# Nanobody replacements against a Brassicaceae S-protein homolog

Target, an S-protein homolog from Brassicaceae: MNNLFIFLILFSLCIEHTIGGEIKLVLVNELHNKVLAIRCKSKNDNLGDHDLRVGQSKRFEFSDNVWKTTLFWCNMWQAPSYRVHQRFDAYRSKWKRHLDPTYFWIAREDGVYFREDELYGYKPPVKRYDWNHTAP

Starting nanobody, numbered sequentially rather than by an antibody scheme: QVQLVESGGGLVQPGGSLRLSCVDSRSSISTKAANWYRQAPGKERELVAALLPSGIILYADSVKGRFTISRDNAKNTVYLQMRDLKPEDTAVYYCNLFNYETASPEPWGQGTQVTVSS

Computed backbone of the complex, before any changes:
Amino acid sequence: MNNLFIFLILFSLCIEHTIGGEIKLVLVNELHNKVLAIRCKSKNDNLGDHDLRVGQSKRFEFSDNVWKTTLFWCNMWQAPSYRVHQRFDAYRSKWKRHLDPTYFWIAREDGVYFREDELYGYKPPVKRYDWNHTAP
Amino acid sequence: QVQLVESGGGLVQPGGSLRLSCVDSRSSISTKAANWYRQAPGKERELVAALLPSGIILYADSVKGRFTISRDNAKNTVYLQMRDLKPEDTAVYYCNLFNYETASPEPWGQGTQVTVSS
Repeated sequence: MNNLFIFLILFSLCIEHTIGGEIKLVLVNELHNKVLAIRCKSKNDNLGDHDLRVGQSKRFEFSDNVWKTTLFWCNMWQAPSYRVHQRFDAYRSKWKRHLDPTYFWIAREDGVYFREDELYGYKPPVKRYDWNHTAP
Repeated sequence: QVQLVESGGGLVQPGGSLRLSCVDSRSSISTKAANWYRQAPGKERELVAALLPSGIILYADSVKGRFTISRDNAKNTVYLQMRDLKPEDTAVYYCNLFNYETASPEPWGQGTQVTVSS
């Protein structure tokens, strides 16, 4: 194996490391006794439908587009009735303050909470939304 | 507009069994949450069982171990197998679907009567 091939392998590993510096979006079910159904999308990506039992979370990883115009929005439903729900912007490129941020969206009984991991410590989650209720 | 059609109800003695069916002719049930509800006279409609697209199954405490929810995607049908039926299971049973694609519930069907009496 020649030196050029070794450099290509090392360069490929460096590229994979740099690509791994990506945004993490975490949705968490902190409800007492309901399943949290979630769907997150962007213009070009559907992150799929997921059902989270109490205490479970789902992590998504992605990168900004080169134009810094990425938007992911999420729906949350409290299953099995699906009458209690919220839709919200879960990530926008203009929110990014540092490399490799993690954004948490947390379903609680009284609403949807948000926190971002800090480089310098923990900030408690802050309620951003009340739940919406659809008629029966 | 196409409605859900529940069937399989009837009169049965305590300890008996019934299998309820719910058919949706409009679209695939594989991407929908499927719920069975029941409503006894003078009472509010209550959840009995739920089957989520992920495969999560939920039961009301009063029916655990006696009722089984399932689906057959090829027949586009949701089932509720009821065993060891009791007088307190007497109600109209309704199937209801939640469509993840449209983020909306589907219209209620007519329901099917289950009567458990000695």

Every structure and binding outcome here is a computed prediction, not a measurement.

## p.Ala50Phe/p.Leu58Val

The variant p.Ala50Phe/p.Leu58Val was expected to be a much weaker binder than the starting design. Both positions lie in CDR2, the nanobody's second binding loop. Ala50 and Leu58 had rested against target Pro80, with Leu58 also reaching target Val35, but the variant could not be placed reliably on the target. Phenylalanine may have crowded the proline, or valine may have been too short. The starting design remained the running best.

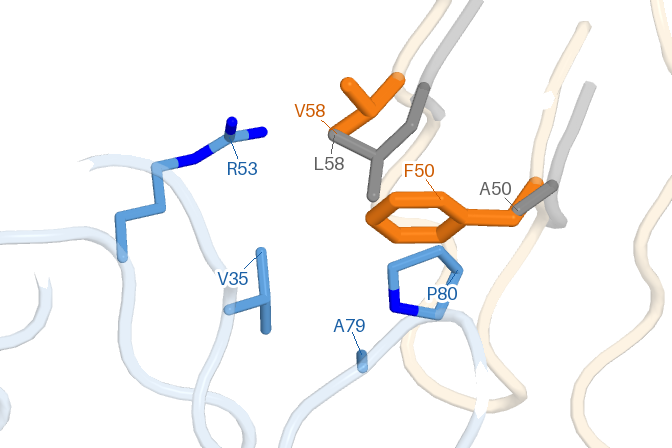
The p.Ala50Phe/p.Leu58Val replacements, with old side chains in gray, new ones in orange, and target Val35, Arg53, Ala79 and Pro80 in blue. Throughout, dashed lines are the polar contacts of just the one model drawn; the discussion ignores those that don't recur across predictions.

## p.Leu58Asp

The calculation strongly disfavored p.Leu58Asp. Leucine had covered the nonpolar side chains of target Val35 and Pro80, whereas the shorter, charged aspartate made no lasting contact. Lost hydrophobic packing was a plausible cost in this sequence context, and the running best was unchanged.

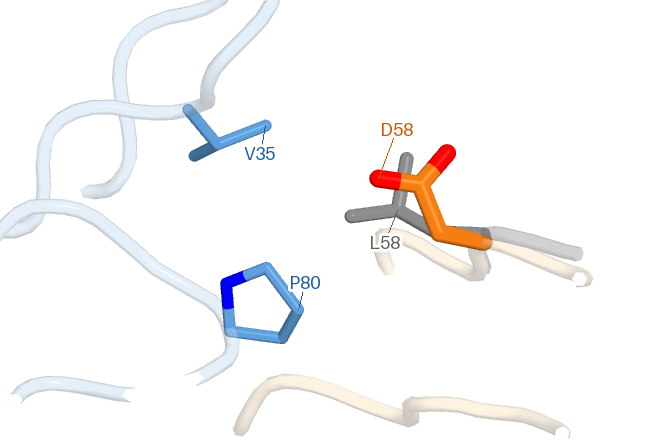
The p.Leu58Asp replacement beside target Val35 and Pro80.

## p.Pro53Val/p.Leu58Asp

With p.Pro53Val/p.Leu58Asp, the nanobody was expected to be a stronger binder than the starting design. Asp58 again had no consistent partner. In CDR2, Pro53 had grazed target Asp51, and Val53 only brushed target Asp49 and Asp51. In the third binding loop, CDR3, Tyr100 gained packing against target Trp77 and lost a backbone hydrogen bond to target Arg39.

Only Val53 distinguished this variant from the preceding one, so it accounted for the reversal when Asp58 was present. Its faint contacts did not explain why, although removing proline frees the backbone and may have let the loop settle differently. Both replacements entered the running best.

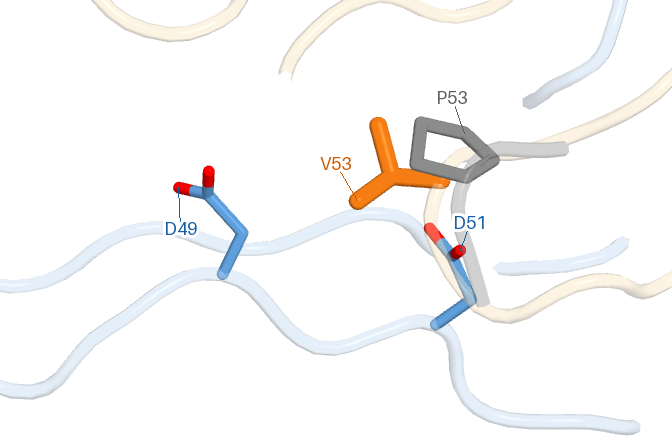
The p.Pro53Val replacement near target Asp49 and Asp51.

## p.Tyr100Lys/p.Glu101Tyr

The CDR3 pair p.Tyr100Lys/p.Glu101Tyr was heavily disfavored and was not kept. Tyr100 had lain against target Ala37, Asp49, Trp77 and Tyr82 while hydrogen-bonding to Asp51 and Tyr82. Lysine still touched both target rings and added a salt bridge to Asp49 and a backbone hydrogen bond to Trp77, but lost tyrosine's hydrogen bonds. Tyr101 gave up glutamate's salt bridge to target Arg39, while packing against Arg39 and Trp77 and hydrogen-bonding to Asp49.

Elsewhere, despite some new packing, binder Asn35 lost its hydrogen bond to target Pro80, and binder Ser54 its backbone bond to target Asp51. The new interactions apparently could not make up for the disturbed network.

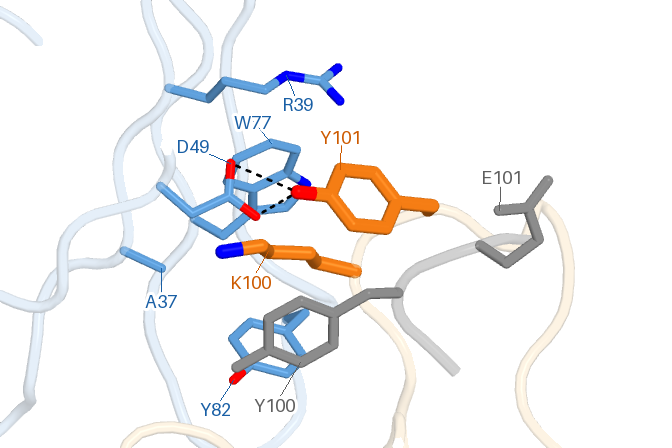
The p.Tyr100Lys/p.Glu101Tyr replacements among target Ala37, Arg39, Asp49, Trp77 and Tyr82, with the old binder overlaid on the new pose.

## p.Glu106Ser

The replacement p.Glu106Ser was favored by the calculation and joined the running best. Neither glutamate nor serine at this CDR3 position touched the target consistently, so the contacts did not explain the gain.

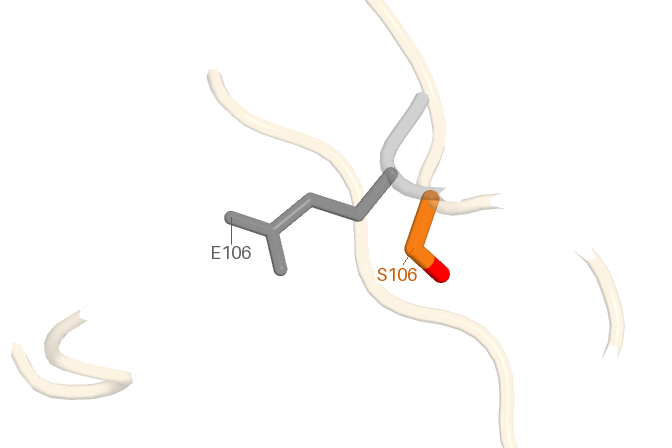
The p.Glu106Ser replacement, with no target residue near enough to draw.

## p.Val53Leu

A weaker binder was expected from p.Val53Leu. In the model of the running best, the backbone of Val53 now hydrogen-bonded to target Asp51. Leucine lost that bond and leaned against target Asp49 instead. Exchanging a hydrogen bond for nonpolar contact with an acidic residue was probably a poor trade, and valine stayed.

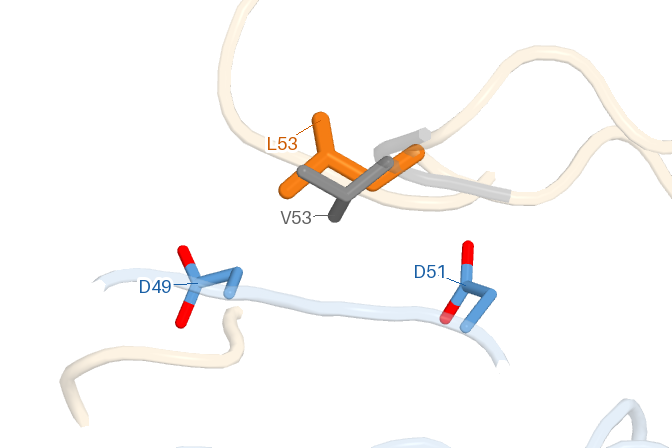
The p.Val53Leu replacement beside target Asp49 and Asp51.

## p.Asn35Val

Predicted binding was essentially unchanged by p.Asn35Val, in CDR1. Asparagine had hydrogen-bonded to the backbone of target Pro80, a residue that valine only skimmed. Meanwhile, binder Asp58 came to rest against that proline. Either the bond contributed little or the new packing offset its loss. The running best kept Asn35.

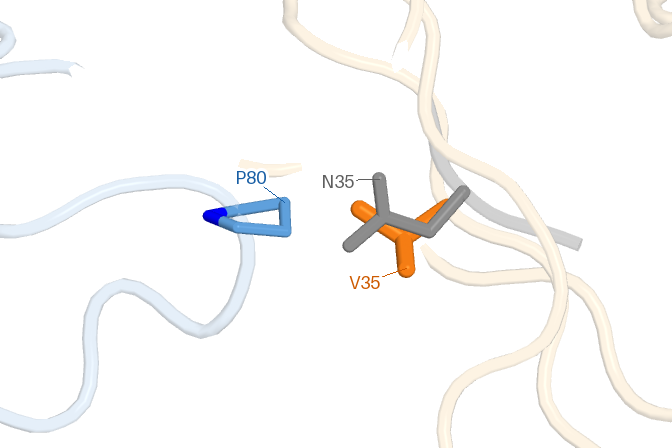
The binder's p.Asn35Val replacement next to target Pro80.

## p.Tyr100Phe

The p.Tyr100Phe variant was expected to be a far weaker binder. Phenylalanine is tyrosine without the hydroxyl group. Its ring still met target Asp49, Trp77 and Tyr82, but the hydrogen bonds to Asp51 and Tyr82 disappeared, along with the Ala37 contact.

Target Arg39 gained a backbone hydrogen bond with Phe100 and a salt bridge in place of packing with binder Glu101, yet these did not compensate. This single replacement was the clearest evidence that the hydroxyl mattered, probably by anchoring the ring to polar partners. Tyr100 was retained.

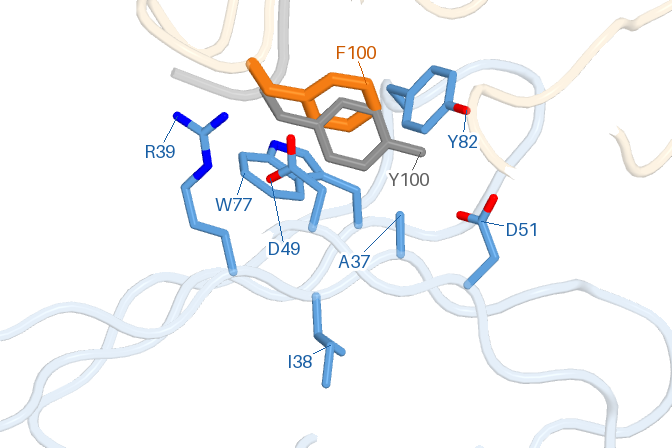
The p.Tyr100Phe replacement among target Ala37, Arg39, Asp49, Asp51, Trp77 and Tyr82.

## p.Val53Pro/p.Ser54Tyr

The calculation sharply disfavored p.Val53Pro/p.Ser54Tyr, and neither replacement was kept. Both original CDR2 residues had made backbone hydrogen bonds to target Asp51, with Ser54 adding a side-chain bond and close packing. The variant had no dependable bound structure. Proline lacks a backbone NH and tyrosine is much larger than serine, so either could have upset this compact arrangement.

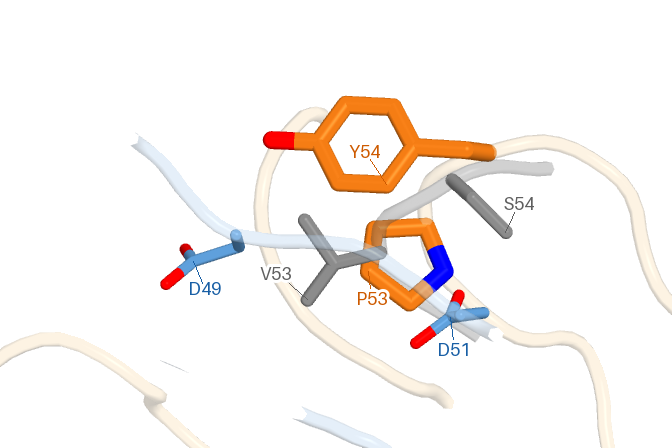
The p.Val53Pro/p.Ser54Tyr replacements near target Asp49 and Asp51.

## p.Leu52Met/p.Asn99Ser

A stronger binder was expected from p.Leu52Met/p.Asn99Ser, which became the running best. In CDR2, Leu52 had touched target Val35, Asp51 and Ala79. Methionine kept the Val35 and Ala79 contacts and exchanged Asp51 for Pro80, a more uniformly nonpolar setting that may have suited its flexible, hydrophobic chain. Position 99 in CDR3 had no persistent target contact before or after, but an indirect effect was possible, so the gain belonged to the pair.

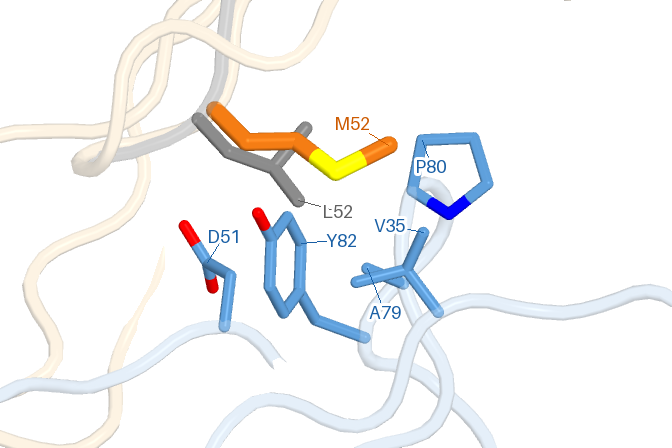
The p.Leu52Met replacement with target Val35, Asp51, Ala79, Pro80 and Tyr82.

## p.Ile56Gly/p.Tyr100Phe

The combination p.Ile56Gly/p.Tyr100Phe was strongly disfavored, leaving the running best in place. Ile56 in CDR2 had packed against target Val35 and Arg53, whereas glycine, with no side chain, merely grazed target Asp51. Phe100 again lacked tyrosine's hydrogen bonds to target Asp51 and Tyr82.

Binder Ala50 and Met52 also lost contact with target Pro80, and binder Val53 lost its bond to Asp51. New contacts, including a salt bridge from binder Asp58 to target Arg53, did not rescue the variant. Because p.Tyr100Phe had already been costly alone, glycine's share remained uncertain.

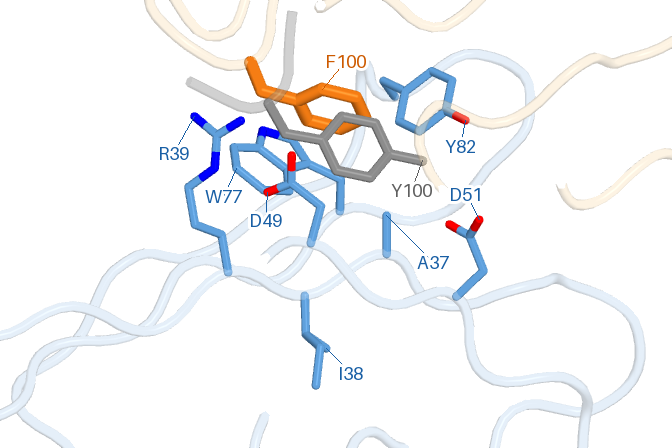
The p.Tyr100Phe replacement of this pair, with target Ala37, Asp49, Asp51, Trp77 and Tyr82.

## p.Phe98Leu

With p.Phe98Leu, the nanobody was expected to be a much weaker binder. This CDR3 phenylalanine had contacted both target Trp77 and Tyr82, while leucine reached only Tyr82. Hydrophobic character alone seemed insufficient, and a broad, flat ring probably spanned the two aromatic side chains better. Phe98 stayed.

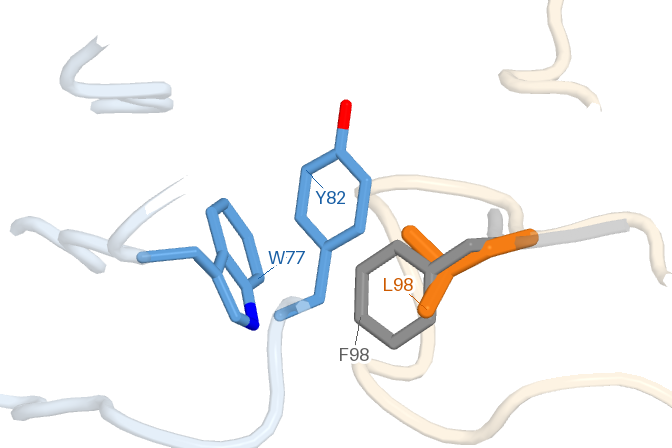
The p.Phe98Leu replacement beside target Trp77 and Tyr82.

## p.Phe98Ile/p.Tyr100His

The variant p.Phe98Ile/p.Tyr100His was disfavored by a wide margin and was dropped. The original rings had both engaged target Trp77 and Tyr82, but no trustworthy binding arrangement emerged for the variant. Isoleucine may have shared leucine's limited reach, and histidine may have been too short to reproduce tyrosine's hydrogen bonds.

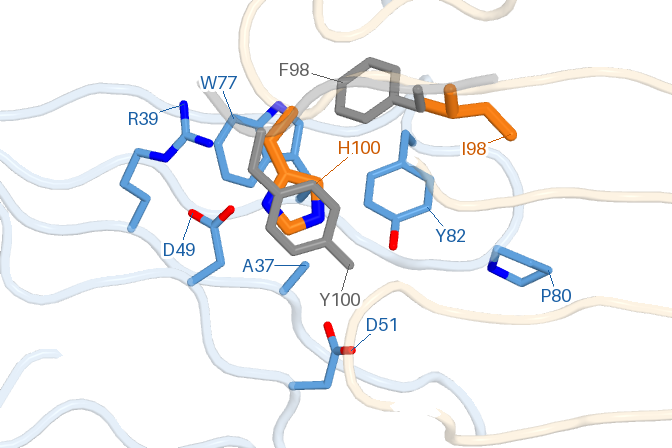
The p.Phe98Ile/p.Tyr100His replacements among target Ala37, Asp49, Asp51, Trp77 and Tyr82.

## p.Ala50Arg/p.Ile56Ser

A far weaker binder was expected from p.Ala50Arg/p.Ile56Ser, so the running best held. Ala50 had sat against target Pro80, and Ile56 against target Val35 and Arg53. The variant's placement was too uncertain to assign contacts. Arginine may have been too bulky, like phenylalanine before it, while serine offered little nonpolar surface. Neither replacement was tested alone.

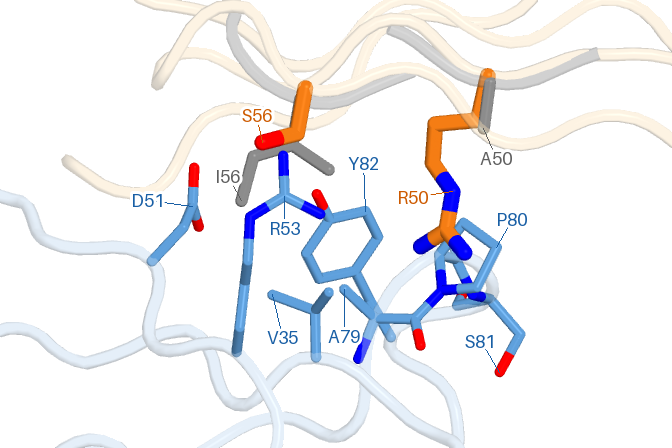
The p.Ala50Arg/p.Ile56Ser variant overlaid on the earlier design's pose, with target Val35, Asp51, Arg53, Pro80 and Tyr82.

## p.Asn35Phe/p.Val53His

The calculation disfavored p.Asn35Phe/p.Val53His, and it was not carried forward. Binder Phe35 traded asparagine's hydrogen bond to target Pro80 for packing against target Tyr82. Binder His53 preserved the backbone bond to target Asp51 and added contact with Asp49. However, binder Ala50 and Tyr100 lost their packing against target Pro80 and Asp51, respectively, suggesting that the added bulk shifted other parts of the interface.

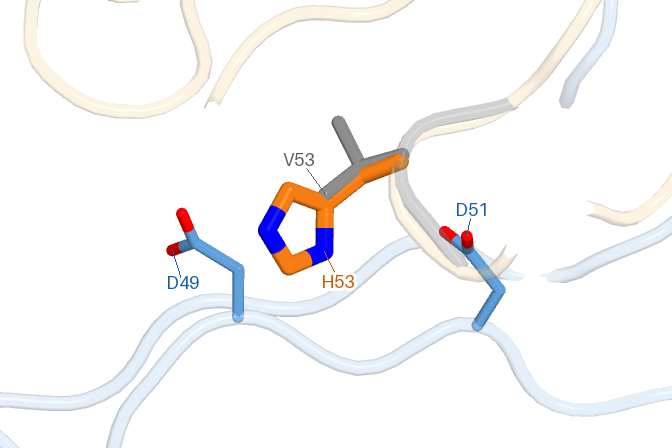
The p.Val53His replacement near target Asp49 and Asp51.

## The final design and what this target wants

The overall best design carried p.Leu52Met/p.Pro53Val/p.Leu58Asp/p.Asn99Ser/p.Glu106Ser. It had a confidently modeled interface and was expected to be a much stronger binder than the starting nanobody.

Final sequence: QVQLVESGGGLVQPGGSLRLSCVDSRSSISTKAANWYRQAPGKERELVAALMVSGIIDYADSVKGRFTISRDNAKNTVYLQMRDLKPEDTAVYYCNLFSYETASPSPWGQGTQVTVSS

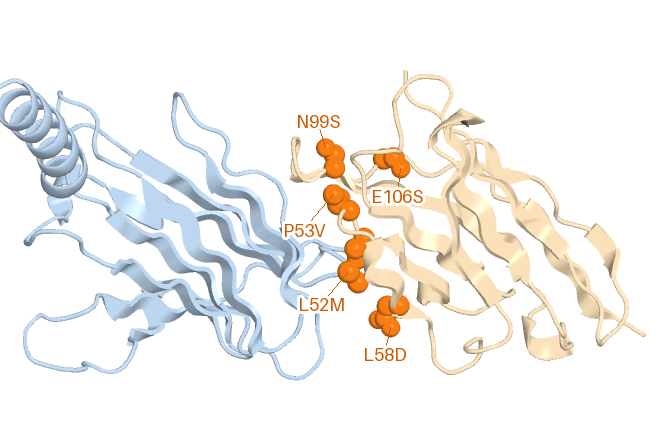
The whole final complex, with the target in pale blue, the binder in pale orange and the side chains that differ from the start as orange spheres.

In CDR3, the predictions favored two aromatic residues against target Trp77 and Tyr82: phenylalanine at binder position 98, and tyrosine at 100 with its hydroxyl available to target Asp51 and Tyr82. Single replacements supported both preferences.

In CDR2, they favored Val53 and a small, polar Ser54, both hydrogen-bonded to target Asp51. Around the target's nonpolar Val35, Ala79 and Pro80, they favored a small Ala50 and hydrophobic Met52 and Ile56. The evidence for positions 50, 52, 54 and 56 came only from paired replacements. Away from direct contact, serine was preferred to glutamate at binder position 106.

The calculation argued against removing the ring at binder position 98 or the hydroxyl at 100, placing leucine at 53, or introducing Asp58 while Pro53 remained. More tentatively, it disfavored bulk at 50 and 54. New salt bridges did not rescue predicted binding in variants that had lost Tyr100's hydrogen bonds.